Substitutions in a nanobody designed against a bacterial cupin domain-containing protein

The target is a bacterial cupin domain-containing protein.

Target sequence: MPEPHAHATRWTLDATLASLPLPATAKWPDGVFDIEVFARSGTSLELFAPRGEDRQTPHAQDEFYIVVAGEAELHVREADGSMRVLPARPGDALFVAAGVEHRFHAISGDFAAWVVFFPRESA

Starting nanobody (VHH), numbered sequentially rather than by an antibody scheme: QVQLQESGGGLVQPGGSLRLSCAASGTSFFLGSMGWYRQAPGKERELVASITGHVGDYYAESVEGRFTISRDNVKNTLYLQMNSLKPEDTAMYYCRDFFHGSWGQGTQVTVSS

The two are predicted to dock like this:
Amino acid sequence: MPEPHAHATRWTLDATLASLPLPATAKWPDGVFDIEVFARSGTSLELFAPRGEDRQTPHAQDEFYIVVAGEAELHVREADGSMRVLPARPGDALFVAAGVEHRFHAISGDFAAWVVFFPRESA
Amino acid sequence: QVQLQESGGGLVQPGGSLRLSCAASGTSFFLGSMGWYRQAPGKERELVASITGHVGDYYAESVEGRFTISRDNVKNTLYLQMNSLKPEDTAMYYCRDFFHGSWGQGTQVTVSS
Repeated sequence: MPEPHAHATRWTLDATLASLPLPATAKWPDGVFDIEVFARSGTSLELFAPRGEDRQTPHAQDEFYIVVAGEAELHVREADGSMRVLPARPGDALFVAAGVEHRFHAISGDFAAWVVFFPRESA
Repeated sequence: QVQLQESGGGLVQPGGSLRLSCAASGTSFFLGSMGWYRQAPGKERELVASITGHVGDYYAESVEGRFTISRDNVKNTLYLQMNSLKPEDTAMYYCRDFFHGSWGQGTQVTVSS
């Protein structure tokens, strides 16, 4: 059984960026600019630092993006089918509900955001 | 410092199944993005499966449909379920924690009659 020292820990932006990209795949031929540092009981923390095109598809969980570097535009599909554009700048927090189509566009070369995924609210 | 220990390898007949485990220690919570690699005799180490967060799991073409990667966050353990094993799956299997860059010592899988 692992020794649990799980009362506090710290992930720095610099160390986490240095682990990117993860190995390339067919969908992400230039490497994967997304790393999960924590996952527990349906909640996860990732650093998302897309370079070039963001090809993500809707997720089953609610999510926060906390922008920590660079800039981008978050394009979000509204319920009526229209696209809404949310600026993403350092210090911003962005919420996207489970199942909502969204992608970052106009991504600066240094863009990075922490992403927290968590279970959607029970009906 | 993350320490990784693989287990679950062994000798199995073609068409058989094995489940590999990778127990992690020295971490506060849960290991994030991780992968399984393998190295057959005379070949280079290759990535066979990985968990890369919400971009989805990856599988090499040679194992897709037969292998399944998963995690148990309570036990801090990564798994590789290997079904329909073939002789070409014979290799030393290693787990890797991408954030820390750590490797396990490996567990041998041998598929032969």

All structures and binding outcomes described here are computed predictions, not measurements.

Trial 1 makes the substitution V55I in CDR2, and predicted binding is essentially unchanged. Val55 lies against target Trp28, Val32 and Asp34, whereas isoleucine keeps only the first two contacts. Elsewhere, binder Leu31 gains a backbone hydrogen bond with target Ala39, and binder Phe99 loses contact with target Ala15. The extra carbon brings no apparent net benefit, so the starting design remains the reference, the best design so far and the basis of the next trial.

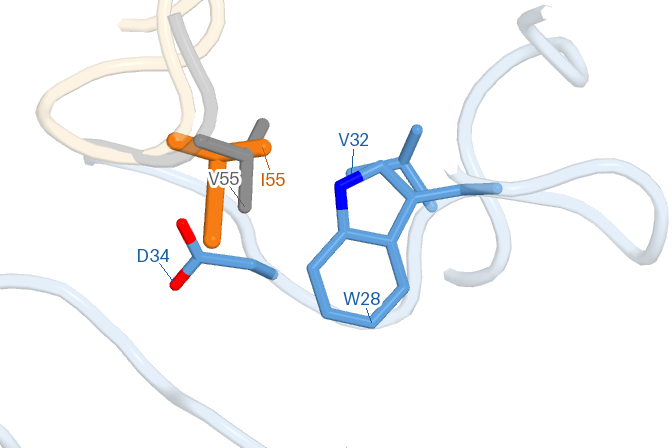
V55I beside target Trp28, Val32 and Asp34, with the old side chain in gray, the new one in orange and target residues in blue. Throughout, dashed lines are the polar contacts of just the one model drawn; a bond that most other predictions lack is treated as absent in the text.

Trial 2 tests V55A at the same position, and predicted affinity increases. Alanine gives up the contacts with target Trp28 and Val32, but stays against Asp34 and forms a hydrogen bond to it through its own backbone. A small side chain may let the loop settle against the target more easily than the branched valine or isoleucine does. V55A is carried forward.

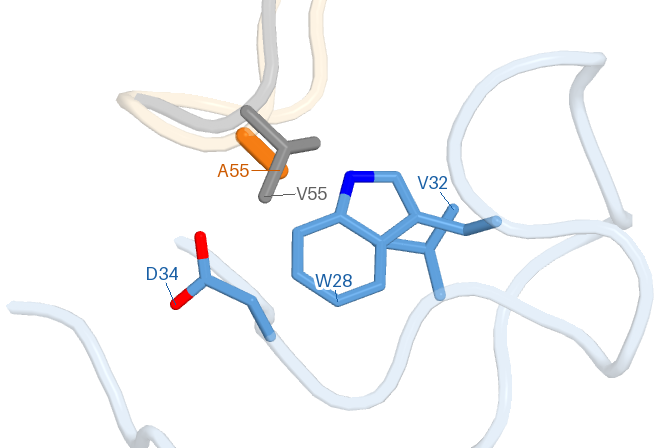
V55A with target Trp28, Val32 and Asp34.

In trial 3, F98P in CDR3 is predicted to destabilize the complex. Phe98 covers target Leu22 and Pro23, while proline touches Leu22 and Ile35 and no longer reaches Pro23. Binder His54 also shifts, losing its hydrogen bond to target Gln61 and gaining contacts with Asp34 and Phe48. The loss of a broad ring over a nonpolar patch is a likely cost, and proline's backbone constraint may add to it. The reference keeps Phe98.

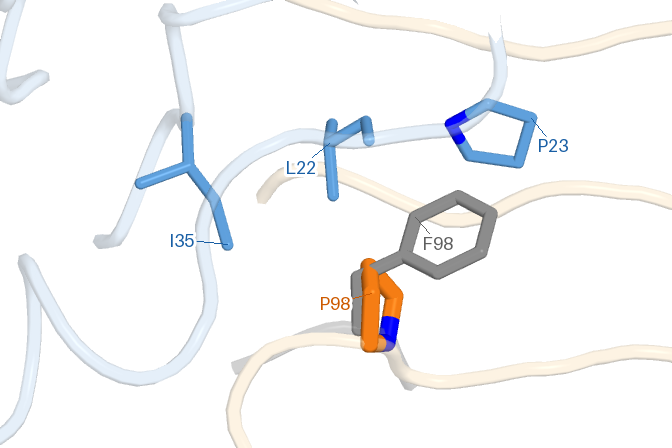
F98P with target Leu22, Pro23 and Ile35.

Trial 4 introduces L31F in CDR1 and leaves predicted binding about the same. Both residues form the same backbone-to-backbone hydrogen bond with target Ala39, although neighboring binder Phe30 loses contact with target Arg40. Position 31 appears to contribute through its main chain, which would explain why a larger side chain matters little. The substitution is not kept.

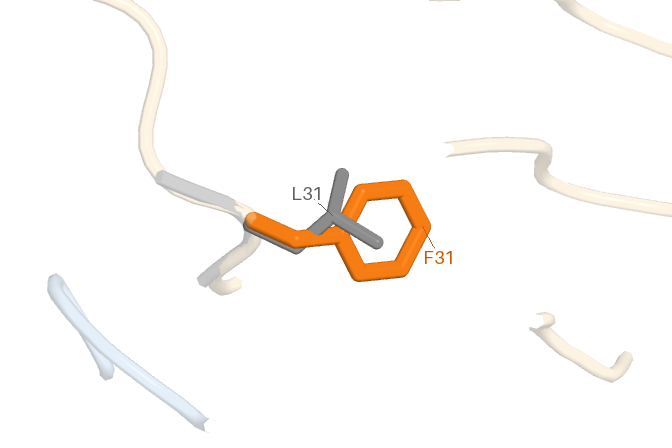
L31F, with no target residue near enough to be drawn.

With G26I in CDR1, trial 5 shows no appreciable change in predicted affinity. Gly26 has no consistent contact with the target, and isoleucine reaches target Glu3. A hydrophobic side chain probably gains little from a charged residue near the end of the target chain. The reference stays as it is.

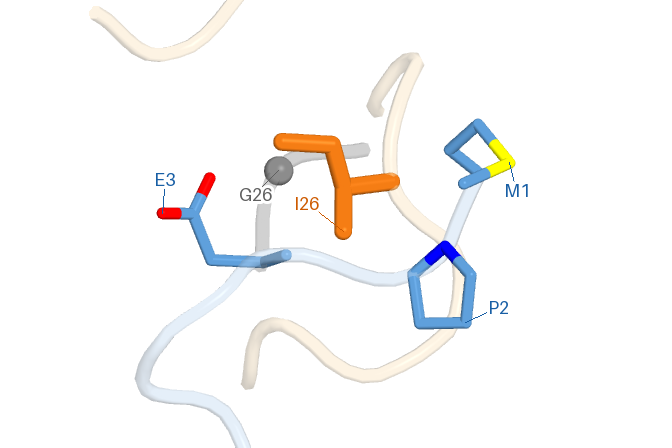
G26I with target Met1, Pro2 and Glu3.

Trial 6 makes F29R in CDR1, and predicted binding is reduced. In the reference, Phe29 only grazes target His7, and arginine finds no lasting partner, so the local contacts do not explain the result. The effect may be indirect, since binder His54 loses its hydrogen bond to target Gln61 and engages Asp34 and Gln56 instead. Phe29 is retained.

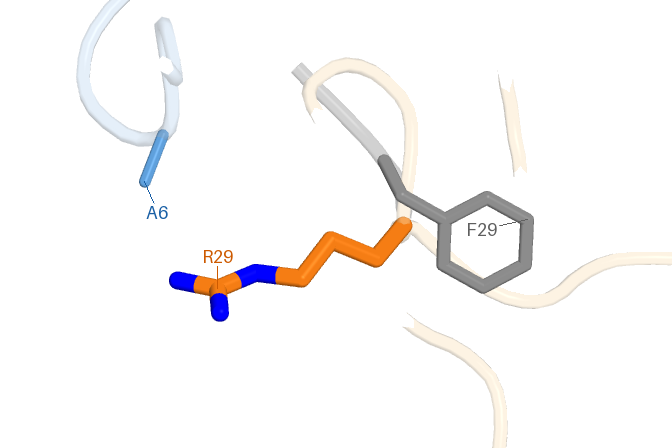
F29R with target Ala6.

Trial 7 combines F98Y and F99L in CDR3, and the pair is predicted to stabilize the complex. Tyr98 preserves the ring's contacts with target Leu22 and Pro23. Leu99 keeps those of Phe99 with target Thr16, Ile35 and Val37, but not those with Trp11 and Ala15. The backbone hydrogen bond from binder Ala55 to target Asp34 also disappears, so it is evidently dispensable in this design. Leucine may fit the hydrophobic site more comfortably, but no new contact accounts for the gain, and neither substitution can be credited alone. Both enter the reference.

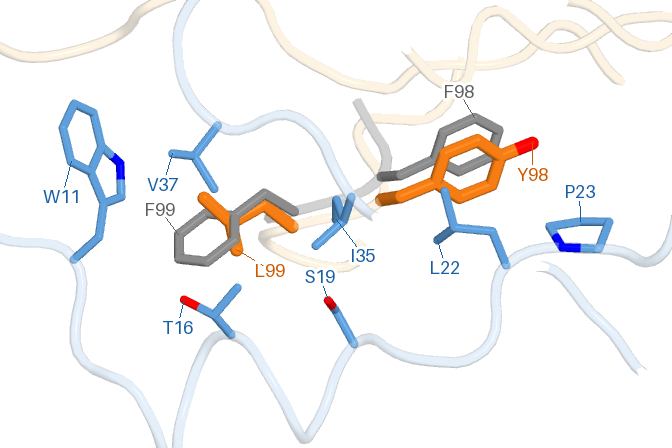
F98Y and F99L with target Trp11, Thr16, Ser19, Leu22, Pro23, Ile35 and Val37.

In trial 8, L99S in CDR3 decreases predicted affinity. Where leucine rests against target Thr16, Ile35 and Val37, serine makes only glancing contact with Ser19, Ile35 and Val37. A short polar side chain probably leaves this largely nonpolar site underfilled, whereas leucine and phenylalanine both cover it. The reference keeps Leu99.

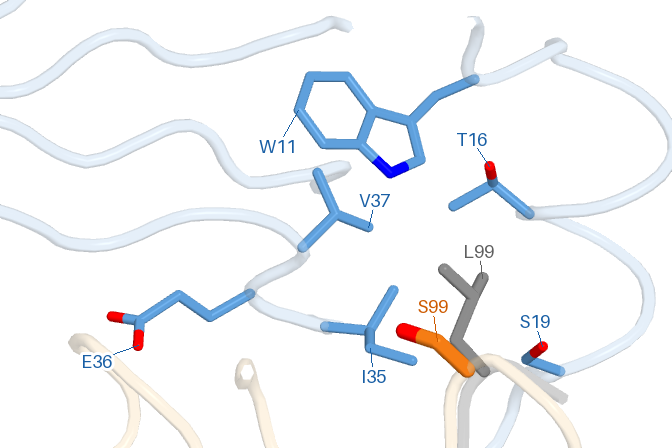
L99S with surrounding target residues, including Thr16, Ser19, Ile35 and Val37.

Trial 9 pairs F30L in CDR1 with G53A in CDR2, and predicted binding is greatly reduced. Phe30 spans target Thr9, Trp11, Phe38 and Arg40, and leucine holds none of these contacts. Gly53 lightly brushes target Glu36 and Glu46, while alanine meets Phe117. Nearby, binder Thr52 loses target Leu22, and binder His54 trades its bond to target Gln61 for contacts with Asp34 and Phe48. The lost aromatic packing, a displaced CDR2 or both could be responsible. Neither substitution is kept.

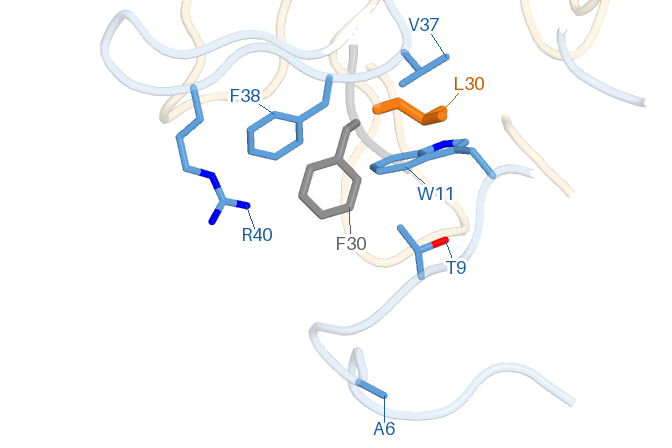
F30L with nearby target residues, including Thr9, Trp11, Phe38 and Arg40.

Trial 10 applies F30R in CDR1 and Y98M in CDR3, which together are predicted to destabilize the complex strongly. Arg30 loses the phenylalanine's contacts with target Thr9, Trp11 and Phe38 and lies against Ala39 and Arg40, bringing two positive charges close together. Met98 still touches target Leu22 and Pro23. Binder Asn73 loses its hydrogen bond to the target Ala39 backbone, while binder Ala55 regains its bond to target Asp34. The contacts suggest position 30 as the larger cost, although the trial does not isolate it. The reference is retained.

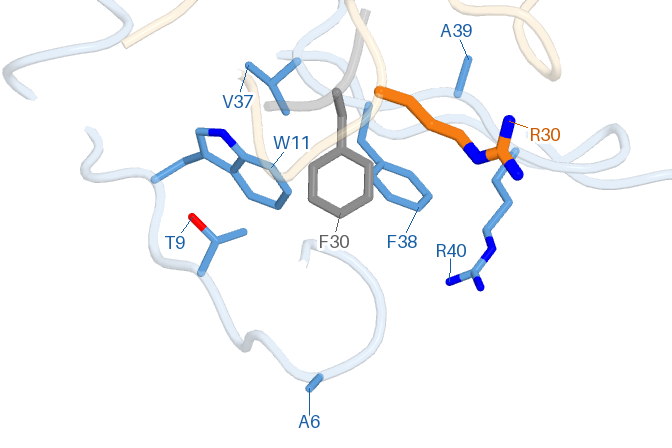
F30R with nearby target residues, including Thr9, Trp11, Phe38, Ala39 and Arg40.

Trial 11 tests Y98H in CDR3, and predicted affinity decreases. Histidine keeps the contact with target Leu22 but loses Pro23, and the side chain of binder Ser33 loses its hydrogen bond to the target Glu36 backbone. A smaller, more polar ring seems to cover this patch less well than tyrosine or phenylalanine, in line with proline's failure to reach target Pro23. Tyr98 stays.

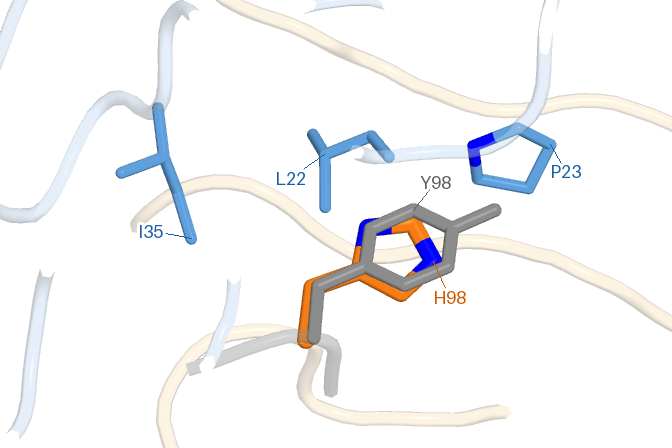
Y98H with target Leu22, Pro23 and Ile35.

In trial 12, S33L in CDR1 sharply reduces predicted binding. Ser33 holds target Glu36, a strand residue, through two hydrogen bonds to its backbone, one from the main chain and one from the hydroxyl. The leucine variant cannot be placed reliably on the target, so its contacts are unknown. Leucine lacks the hydroxyl and is plausibly too bulky where the two backbones meet. It is not carried forward.

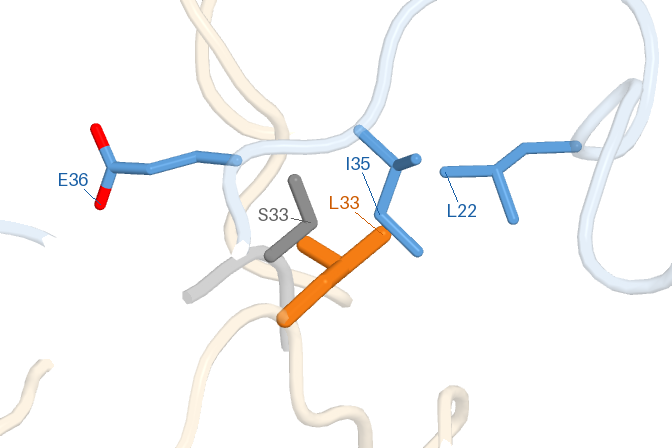
S33L with target Leu22, Ile35 and Glu36.

Trial 13 introduces T52L in CDR2, and predicted binding is improved. Thr52 sits against target Leu22, whereas leucine makes only faint contacts with Leu22, Thr25, Val32 and Asp34. These do not clearly explain the gain, although a longer nonpolar side chain may loosely fill the space among them. T52L joins the reference.

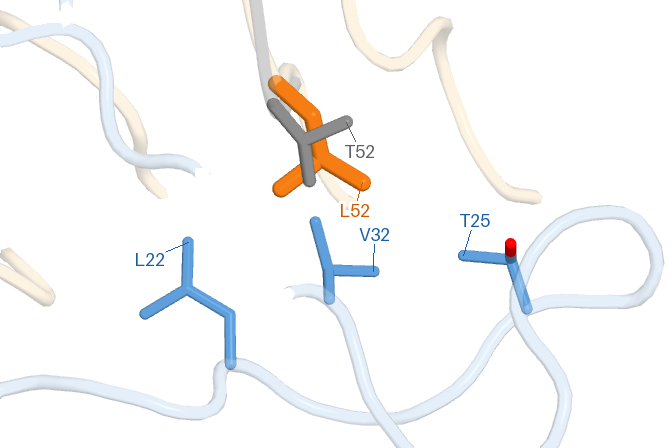
T52L with target Leu22, Thr25 and Val32.

Trial 14 makes G101K in CDR3, with predicted affinity essentially unchanged. Glycine has no persistent target contact, and lysine merely skims target Ala18 and Ser19. The position appears to lie at the rim of the interface, where a long charged side chain can remain in solvent. The reference keeps Gly101.

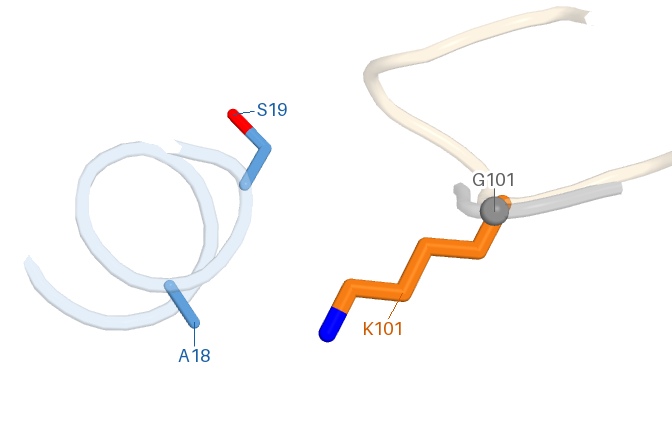
G101K with target Ala18 and Ser19.

In trial 15, S33N in CDR1 is predicted to destabilize the complex. Asparagine still forms a side-chain hydrogen bond to the target Glu36 backbone and adds packing against Leu22 and Glu36, but the bond between the two main chains is gone. Binder His54 also loses its backbone hydrogen bond to target Glu46. Together with S33L, this suggests that even a polar replacement must be small enough to let the backbones approach. Ser33 is retained.

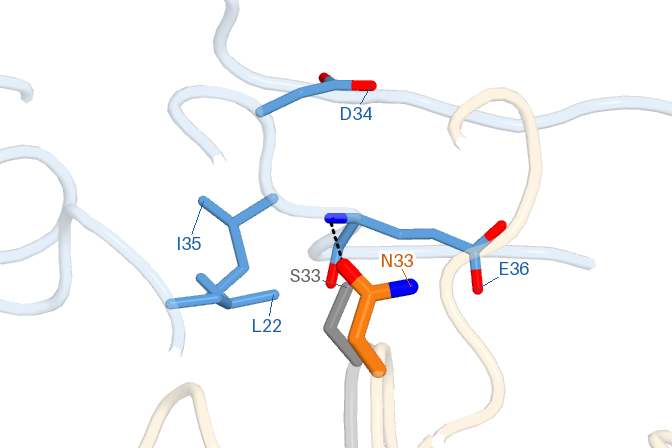
S33N with target Leu22, Asp34, Ile35 and Glu36.

Trial 16 combines S33L in CDR1 with L99F in CDR3, and predicted affinity decreases greatly. In the reference, Ser33 bonds to target Glu36, and Leu99 rests on target Thr16, Ile35 and Val37. The variant's placement is too uncertain to assign new contacts. Because S33L alone causes a similar loss and Phe99 is accommodated in earlier designs, position 33 is the probable cause. Neither substitution is kept.

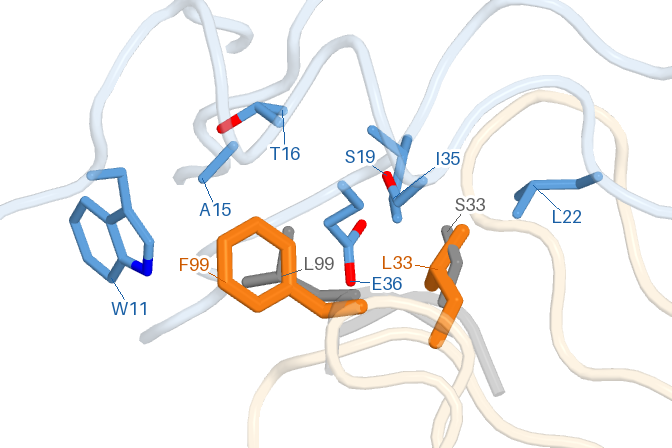
S33L and L99F with target Trp11, Ala15, Thr16, Ser19, Leu22, Ile35 and Glu36.

The best design overall is that of trial 13, which carries T52L, V55A, F98Y and F99L. Its predicted binding is greatly improved over the starting design, and its interface is modelled with confidence.

Final sequence: QVQLQESGGGLVQPGGSLRLSCAASGTSFFLGSMGWYRQAPGKERELVASILGHAGDYYAESVEGRFTISRDNVKNTLYLQMNSLKPEDTAMYYCRDYLHGSWGQGTQVTVSS

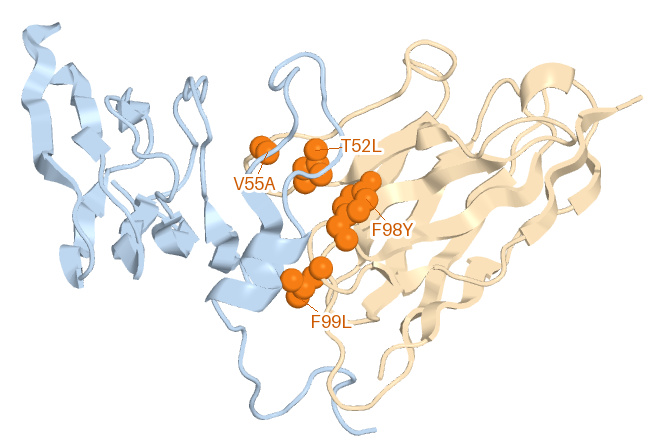
The whole final complex, with the target in pale blue, the binder in pale orange and the side chains that differ from the start as orange spheres.

The predictions favor a binder that lies close against the target's strands and holds them through polar contacts. Binder Ser33 bonds twice to the backbone of target Glu36, and binder Arg71 forms a salt bridge with that glutamate. Binder Asn73 bonds to target His5 and Ala39, while binder His54 bonds to target Glu46 and Gln61 and lies against His59 and Phe117. Of these four binder positions only 33 is varied, and it favors the small serine, but every trial that loses the bond to target Gln61 also has lower predicted affinity.

Around these bonds, the predictions favor well-fitted nonpolar packing. This means a large aromatic ring at binder position 98 over target Leu22 and Pro23, a hydrophobic residue such as leucine at 99 against target Thr16, Ile35 and Val37, and probably phenylalanine at 30 against target Phe38. In CDR2, they prefer leucine to threonine at 52, and alanine to the larger branched residues at 55. The larger side chains tried at binder positions 26, 31 and 101 bring no predicted benefit. The changes to avoid in the binder are added bulk at 33, proline or histidine at 98, a small polar residue at 99, arginine at 29 and, on the evidence of paired substitutions only, leucine or arginine at 30.